User: What is the starting design, and how does it sit on its target? The target is sorting nexin-22 from Sauria, possibly just one domain of it.

Target sequence: MGGAGSPVFKVEVLYNGRKHAIEKRYSEFHALHKRIKKLCKVPDFPPKRVPNWMTKVLEQRRQGLEVYIQGVVYYNEELPKEVLDFLKLRHGYQDPKGSSLA

Starting nanobody: QVQLQESGGGLVQAGGSLRLSCAAAGRTSGVVQYGWFRQAPGKEREFVGTMIVFTGRTYYADSVKGRFIISRDNAKNTVYLQMNSLKPEDTAVYYCAAGKAFSYDAEEYKYWGQGTQVTVSS

Backbone model:
């Protein structure tokens, strides 16, 4: 579980005319996908295909995750709150541990 | 679901130019990229370039960078490959492909056209 072994990926999306950047792990994107794929239109989730931690493989994975989240934003006029929270685009956003929103 | 049809191939002399077209039709919901591949006789299919639908950002194989330009006409739902400064080694069948996840890998492109021949004579 250590942070040193699990890379984060910096991705950018365009939302309401502005560029937004976030950093998330592959597993965090995958967890988002599993929640939202029944709530809105989503692209296919990028495969974790080619083994391993060569620099070029990591950049291709970053690009795949970036295009994935850009597609979620592009194909939906209204985004689920899960996407907005993931992108840190809601005022008053709190870490989602279930019922923490009041 | 996605139908792709290439056109614009032909014979051209080295140093010349051609523009290929790829008309896309059908249910394009979820497509994130349109790409171009090529296959010369006796060789494996090779990535040429791709365009991301949402941003228009393009990526090219090193062998064509600076010479080939991918563009899109949204009104016609058509993707173009402008090929400049053509060389005999560019001779191949060129394929348009569409993918629902970003990749340079042909296996990740789900939809393919039937191809158009480009022949560059020396």
């Amino acid at each position: 579980m250590g942070g040193a072994g699990s890379p984060v990926f910096k991705v950018e999306v365009l939302y309401n005319g502005r560029k937004h950047a976030i950093e998330k792990r592959y597993s965090e994107f995958h967890a988002l996908h599993k929640r939202i794929k029944k709530l809105c239109k989503v692209p296919d989730f990028p495969p974790k295909r080619v083994p391993n931690w060569m620099t070029k493989v990591l950049e291709q994975r970053r690009q795949g995750l970036e295009v994935y989240i850009q597609g979620v934003v592009y194909y939906n006029e209204e985004l689920p709150k899960e996407v907005l929270d993931f992108l840190k685009l809601r005022h008053g956003y709190q870490d989602p541990k279930g019922s923490s929103l009041a | 679901q996605v139908q792709l049809q290439e056109s614009g191939g032909g014979l051209v002399q080295a140093g010349g130019s051609l523009r290929l077209s790829c008309a896309a039709a059908g249910r394009t919901s979820g497509v994130v990229q349109y790409g171009w591949f090529r296959q010369a006789p006796g060789k494996e299919r090779e990535f040429v370039g791709t365009m991301i639908v949402f941003t228009g950002r393009t990526y090219y194989a090193d062998s064509v960078k600076g010479r080939f330009i991918i563009s899109r006409d949204n009104a016609k739902n058509t993707v173009y490959l402008q090929m400049n400064s053509l060389k005999p080694e560019d001779t191949a069948v060129y394929y348009c492909a569409a993918g629902k996840a970003f990749s340079y890998d042909a296996e990740e492109y789900k939809y393919w056209g039937q191809g158009t021949q480009v022949t560059v004579s020396s």

Advisor: It has no position on the target that can be assigned with confidence. All structures and binding effects here are computed, not measured. Each mutant is built on and compared with the template, meaning the best design so far. Residues are numbered sequentially along each chain, without an antibody numbering scheme.

User: What does Val32Met do in the nanobody's CDR1 loop?

Advisor: It is predicted to leave binding about the same. The longer, flexible side chain leaves the nanobody's placement as uncertain as before, and the starting design remains the template.

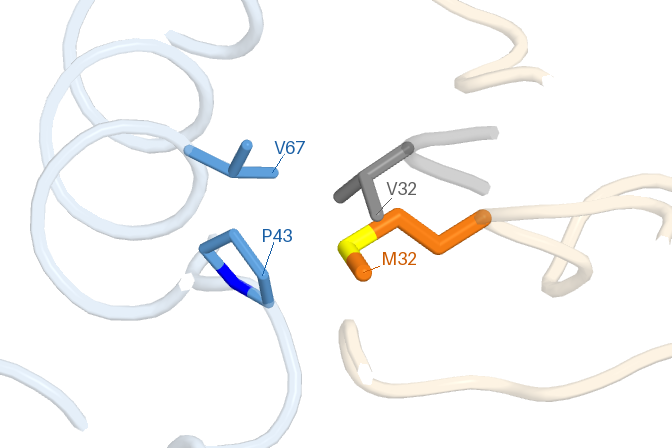
Val32Met near target Pro43 and Val67, with the old side chain gray, the new one orange and target residues blue. Each close-up shows one of several predicted models, with close polar atoms joined by dashes; a bond that most other predictions lack is treated as absent in the text.

User: And Lys100Leu together with Glu108Gly, both in CDR3?

Advisor: The predicted effect is neutral, so neither is kept. Leu100 forms a backbone-to-backbone hydrogen bond with target Asp44, something that needs no particular side chain, while Gly108 makes no lasting contact.

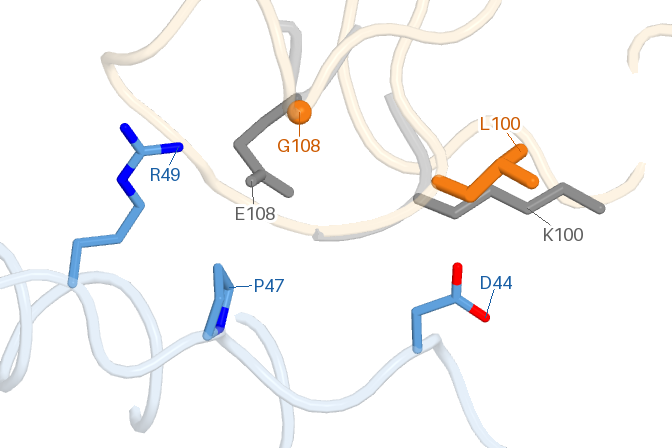
Lys100Leu and Glu108Gly with target Asp44, Pro47 and Arg49.

User: What if Lys100Leu is paired with Ile52Thr in CDR2?

Advisor: Affinity is expected to stay much as it is, and the template stands. With the smaller, more polar threonine and the uncharged leucine, the nanobody still lacks a defined position.

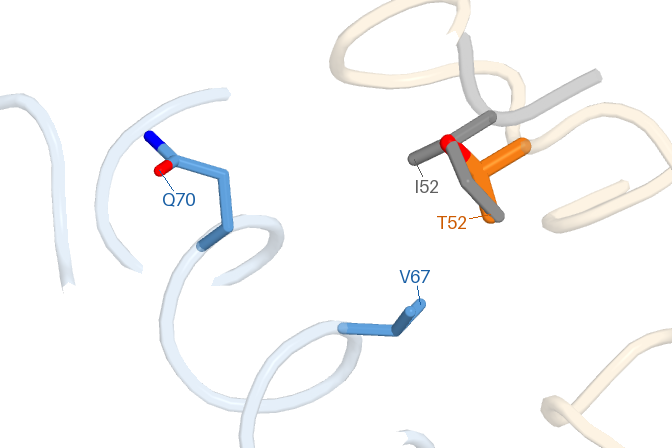
Ile52Thr with target Val67 and Gln70.

User: How does Val32Trp fare?

Advisor: No real change in binding is predicted. The large aromatic ring does no more than methionine to settle the nanobody on the target, so it is set aside.

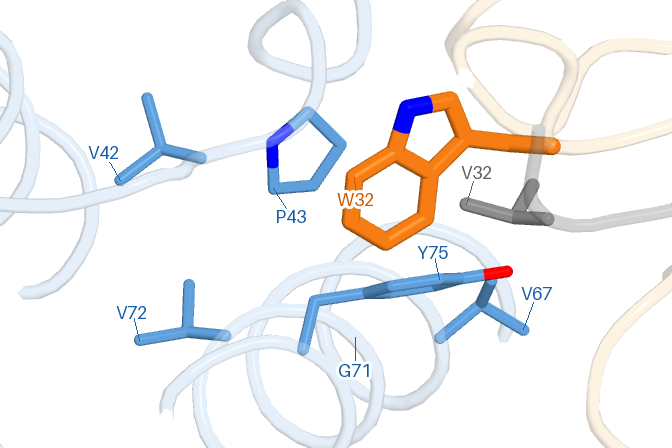
Val32Trp with target Pro43, Val67, Gly71 and Tyr75.

User: What about Ser29Gly in CDR1?

Advisor: Its predicted effect is negligible, and it is not adopted. Glycine allows more backbone freedom, but here it only grazes target Tyr75.

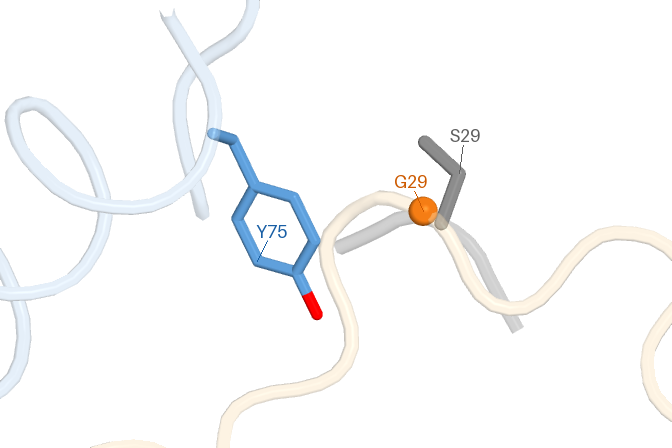
Ser29Gly with target Tyr75.

User: And Val32Leu?

Advisor: This replacement is predicted to strengthen binding and becomes the template. The nanobody now has a defined position, with Leu32 against the target's Pro43, in a loop, and Val67, in a helix. Both offer nonpolar surfaces. Since methionine and tryptophan bring no gain, shape probably matters as well as hydrophobicity: leucine reaches farther than valine while staying compact.

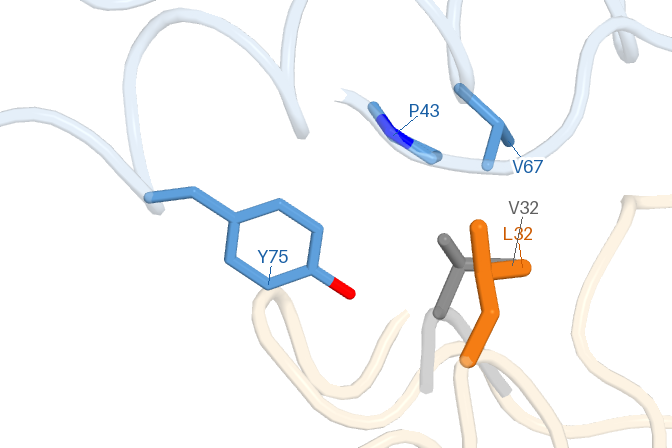
Val32Leu with target Pro43, Val67 and Tyr75.

User: What happens with Leu32Trp plus Phe54Ser in CDR2?

Advisor: The pair is expected to reduce affinity sharply and is discarded. In the template, Leu32 meets target Pro43 and Val67, and Phe54 lies along target Val67, Gln70, Gly71, Tyr74 and Tyr75. The mutant cannot be placed reliably. Serine is probably too small and polar to cover that helical surface, but leucine is lost too, so the blame cannot be divided.

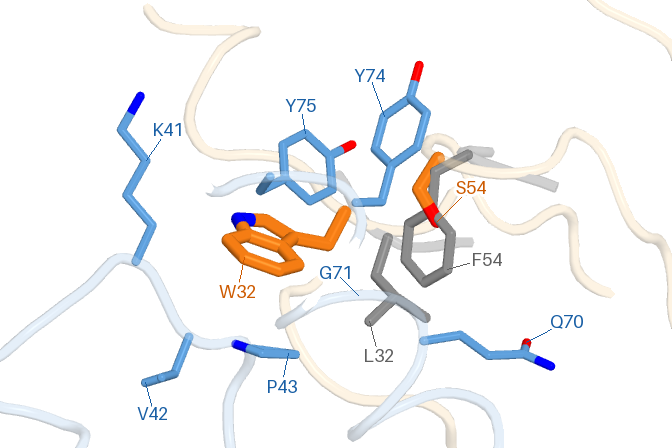
Leu32Trp and Phe54Ser with target Pro43, Gly71, Tyr74 and Tyr75.

User: What does Phe54Tyr do alone?

Advisor: The predicted effect is negative, so Phe54 stays. Its fit against the target helix gives way to an uncertain placement. Tyrosine adds only a hydroxyl, which suggests that the site lacks either room or a hydrogen-bonding partner for it.

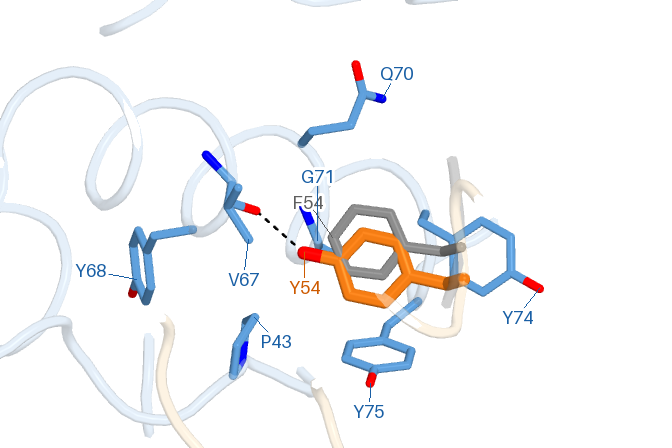
Phe54Tyr with target Val67, Gln70, Gly71, Tyr74 and Tyr75.

User: How about Ser103Tyr in CDR3?

Advisor: It is predicted to weaken binding greatly and is dropped. Ser103 just brushes target Pro47, whereas with tyrosine the nanobody loses its defined position. A bulky ring may crowd the target loop or distort CDR3.

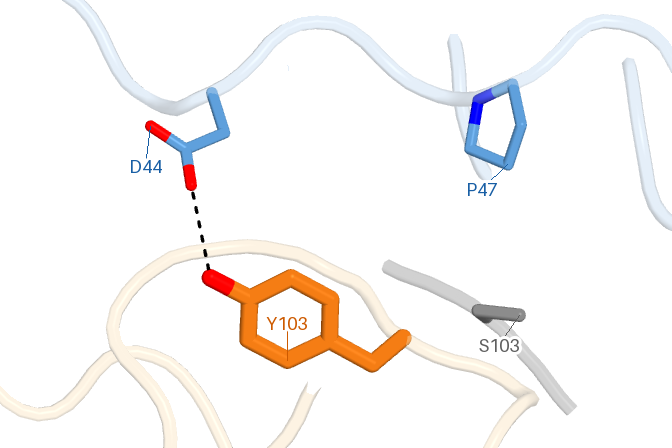
Ser103Tyr with target Asp44 and Pro47.

User: And its neighbor, Tyr104Phe?

Advisor: This one is expected to enhance affinity, and it joins the template. Tyr104 rests against target Gln60 and hydrogen-bonds to Gln63. Phe104 gives up that bond, keeps Gln60 and adds target Met54, whose nonpolar side chain plausibly suits a plain ring better. The gain comes even though binder Tyr59 leaves target Val67 and binder Asp62 loses a salt bridge to target Lys56.

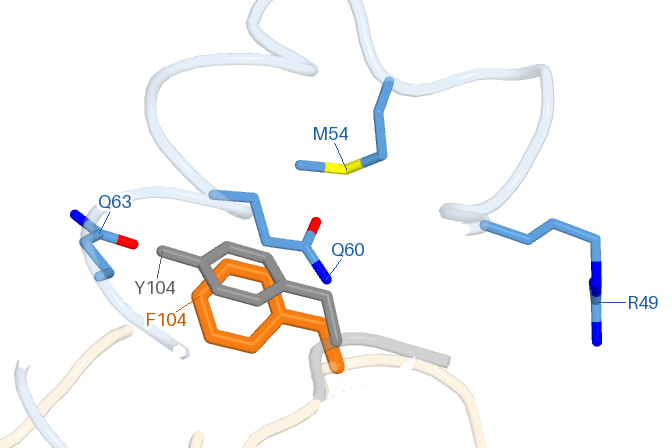
Tyr104Phe with target Met54, Gln60 and Gln63.

User: What is the outcome of Tyr59Leu in CDR2?

Advisor: Weaker binding is predicted, so Tyr59 remains. The tyrosine lies against target Gln63, while the leucine mutant has no dependable placement. A flat ring may provide a surface for the glutamine that a shorter, branched side chain cannot.

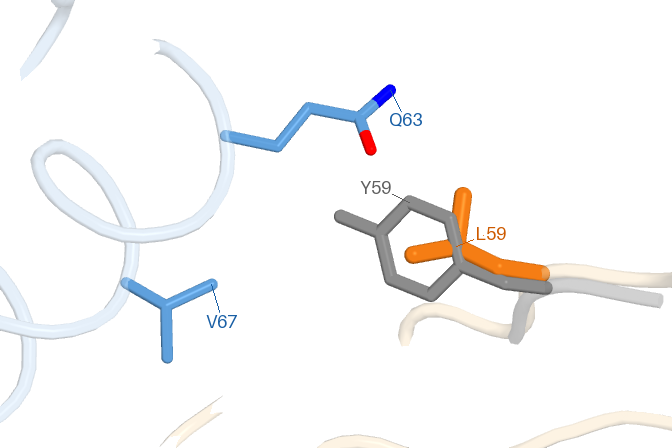
Tyr59Leu with target Gln63 and Val67.

User: What about Ser29Asp in CDR1 with Thr55Leu in CDR2?

Advisor: The predicted effect is positive, and both enter the template. Neither serine nor aspartate at 29 holds a contact with the target. Thr55 skims target Gln70, and Leu55 lightly touches Val67 as well, while binder Leu32 loses target Pro43. Extra nonpolar surface near the helix might help, but these faint contacts explain little, and neither replacement can be credited alone.

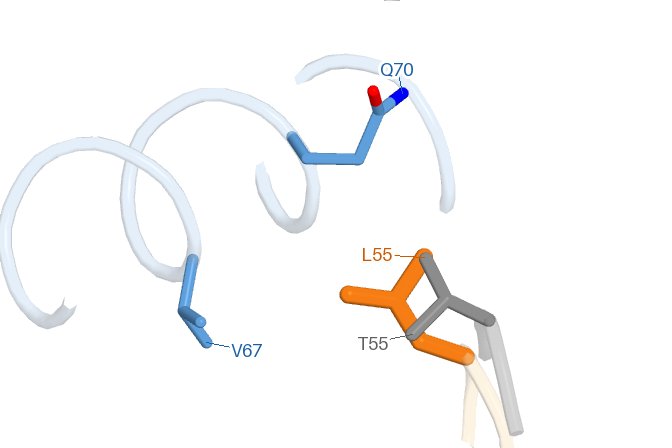
Thr55Leu with target Val67 and Gln70.

User: How does Phe102His in CDR3 compare?

Advisor: Predicted binding is about level, so Phe102 is retained. It covers target Gln60, Gln63, Gly64 and Val67. Histidine loses Gln60, keeps the rest and adds a hydrogen bond to Gln63. Elsewhere, binder Leu32 regains target Pro43, binder Lys100 makes a backbone hydrogen bond with target Asp44, and binder Phe104 reaches target Trp53, but binder Arg57 loses its salt bridge to target Glu66. These changes may offset each other. Either flat ring seems to suit the space left by the target's glycine.

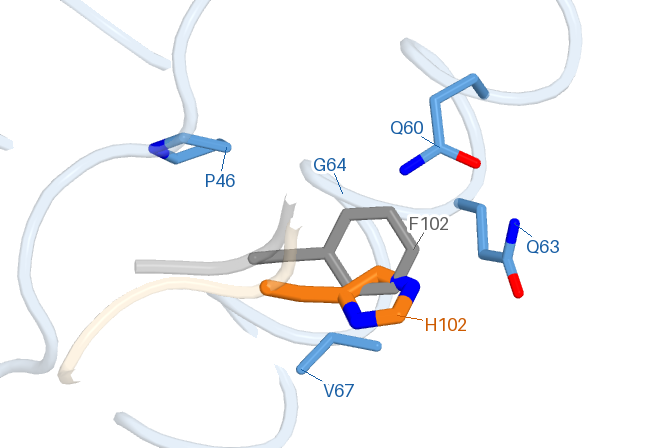
Phe102His with target Gln60, Gln63, Gly64 and Val67.

User: And Gly30Leu in CDR1?

Advisor: It is expected to make little difference to affinity and is not carried forward. Neither residue engages the target consistently, so the added nonpolar surface apparently finds no partner.

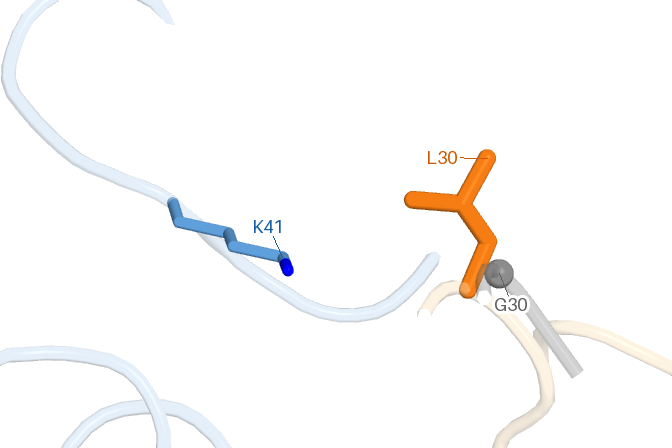
Gly30Leu with target Lys41.

User: What does Ala106Ser do in CDR3?

Advisor: It is predicted to strengthen binding, and the mutant becomes the template. Neither alanine nor serine makes a persistent target contact, so the contacts do not explain the gain. An effect of the hydroxyl on the loop's shape is only a guess.

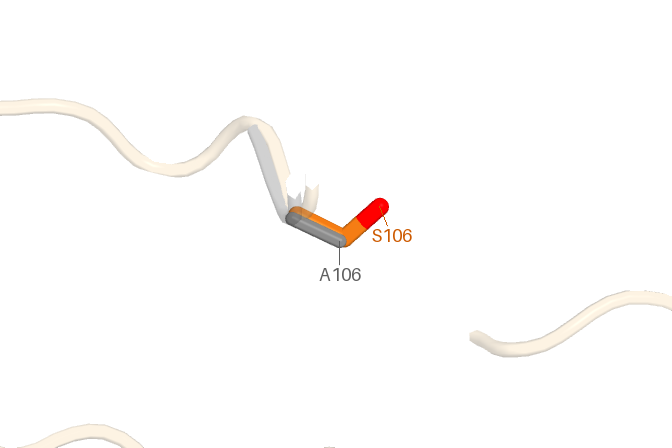
Ala106Ser, with no target residue close enough to be drawn.

User: What about Lys100Ile with Ala101Phe, also in CDR3?

Advisor: The predicted effect is strongly negative, and the template is unchanged. Lys100 and Ala101 both sit against target Asp44. Ile100 hardly reaches it, while Phe101 meets Asp44 and Pro47. Binder Leu55 settles onto target Gln70, and binder Glu108 gains a salt bridge to target Arg49. However, the binder's Phe47, Phe104 and Asp105 lose target Trp53, Met54 and Pro51, respectively. The nanobody seems to shift away from that stretch of loop, though this mutant alone cannot say which replacement is responsible.

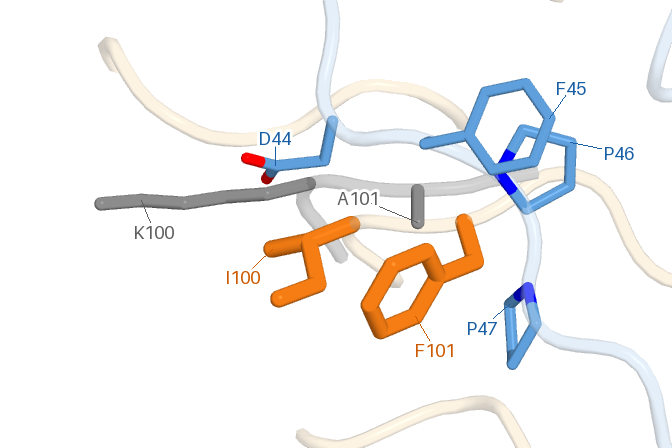
Ala101Phe and Lys100Ile with target Asp44, Phe45, Pro46 and Pro47.

User: And Ala101Phe with Gly30Leu?

Advisor: This pair is expected to reduce affinity greatly, so it is not kept. Position 30 still has no stable contact. Position 101 trades target Asp44 for Pro46 and Pro47, and binder Glu108 leaves target Pro47 for a salt bridge with Arg49. Gly30Leu alone is neutral on the previous template, and both Phe101 mutants fare badly, so the ring is the likely cause. It may be too large to let CDR3 sit as it does with alanine.

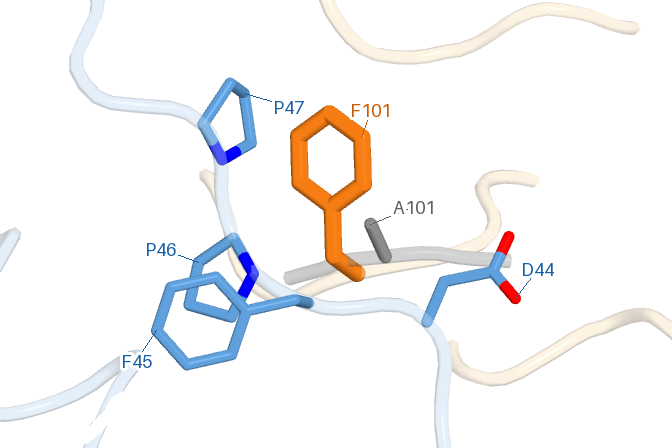
Ala101Phe with target Asp44, Phe45, Pro46 and Pro47.

User: Which design is best overall?

Advisor: The one carrying Ser29Asp, Val32Leu, Thr55Leu, Tyr104Phe and Ala106Ser. It is predicted to bind far better than the starting design, with moderate confidence in the modelled interface.

Final sequence: QVQLQESGGGLVQAGGSLRLSCAAAGRTDGVLQYGWFRQAPGKEREFVGTMIVFLGRTYYADSVKGRFIISRDNAKNTVYLQMNSLKPEDTAVYYCAAGKAFSFDSEEYKYWGQGTQVTVSS

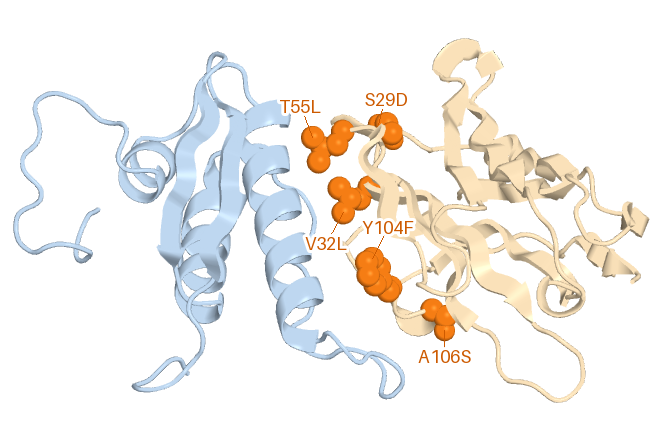
The whole final complex, with the target pale blue, the binder pale orange and side chains that differ from the start as orange spheres.

User: What does this target want from a binder?

Advisor: The predictions favor nonpolar and aromatic side chains along its helical surface. The binder's Leu32, Ile52, Phe54 and Phe102 converge on target Val67, with Phe54 extending to Tyr74 and Tyr75. Leucine is preferred at 32, phenylalanine at 54 and tyrosine at 59, beside target Gln63, while 102 accepts phenylalanine or histidine. Binder Arg57 supplies a positive charge opposite target Glu66.

On the loop side, the predictions favor phenylalanine over tyrosine at 104, against target Trp53, Met54 and Gln60, with framework Phe47 also meeting Trp53. The binder's Lys100 and Ala101 rest on target Asp44, its Asp105 on Pro51 and its Glu108 on Pro47. Ser106, and Asp29 together with Leu55, are favored for reasons that remain unclear.

The things to avoid are bulky rings at 101 and 103, where small residues fare much better, an added hydroxyl on the rings at 54 and 104, and swapping the ring at 59 for leucine. A new hydrogen bond or salt bridge does not by itself improve predicted binding here, and a close fit appears to matter more.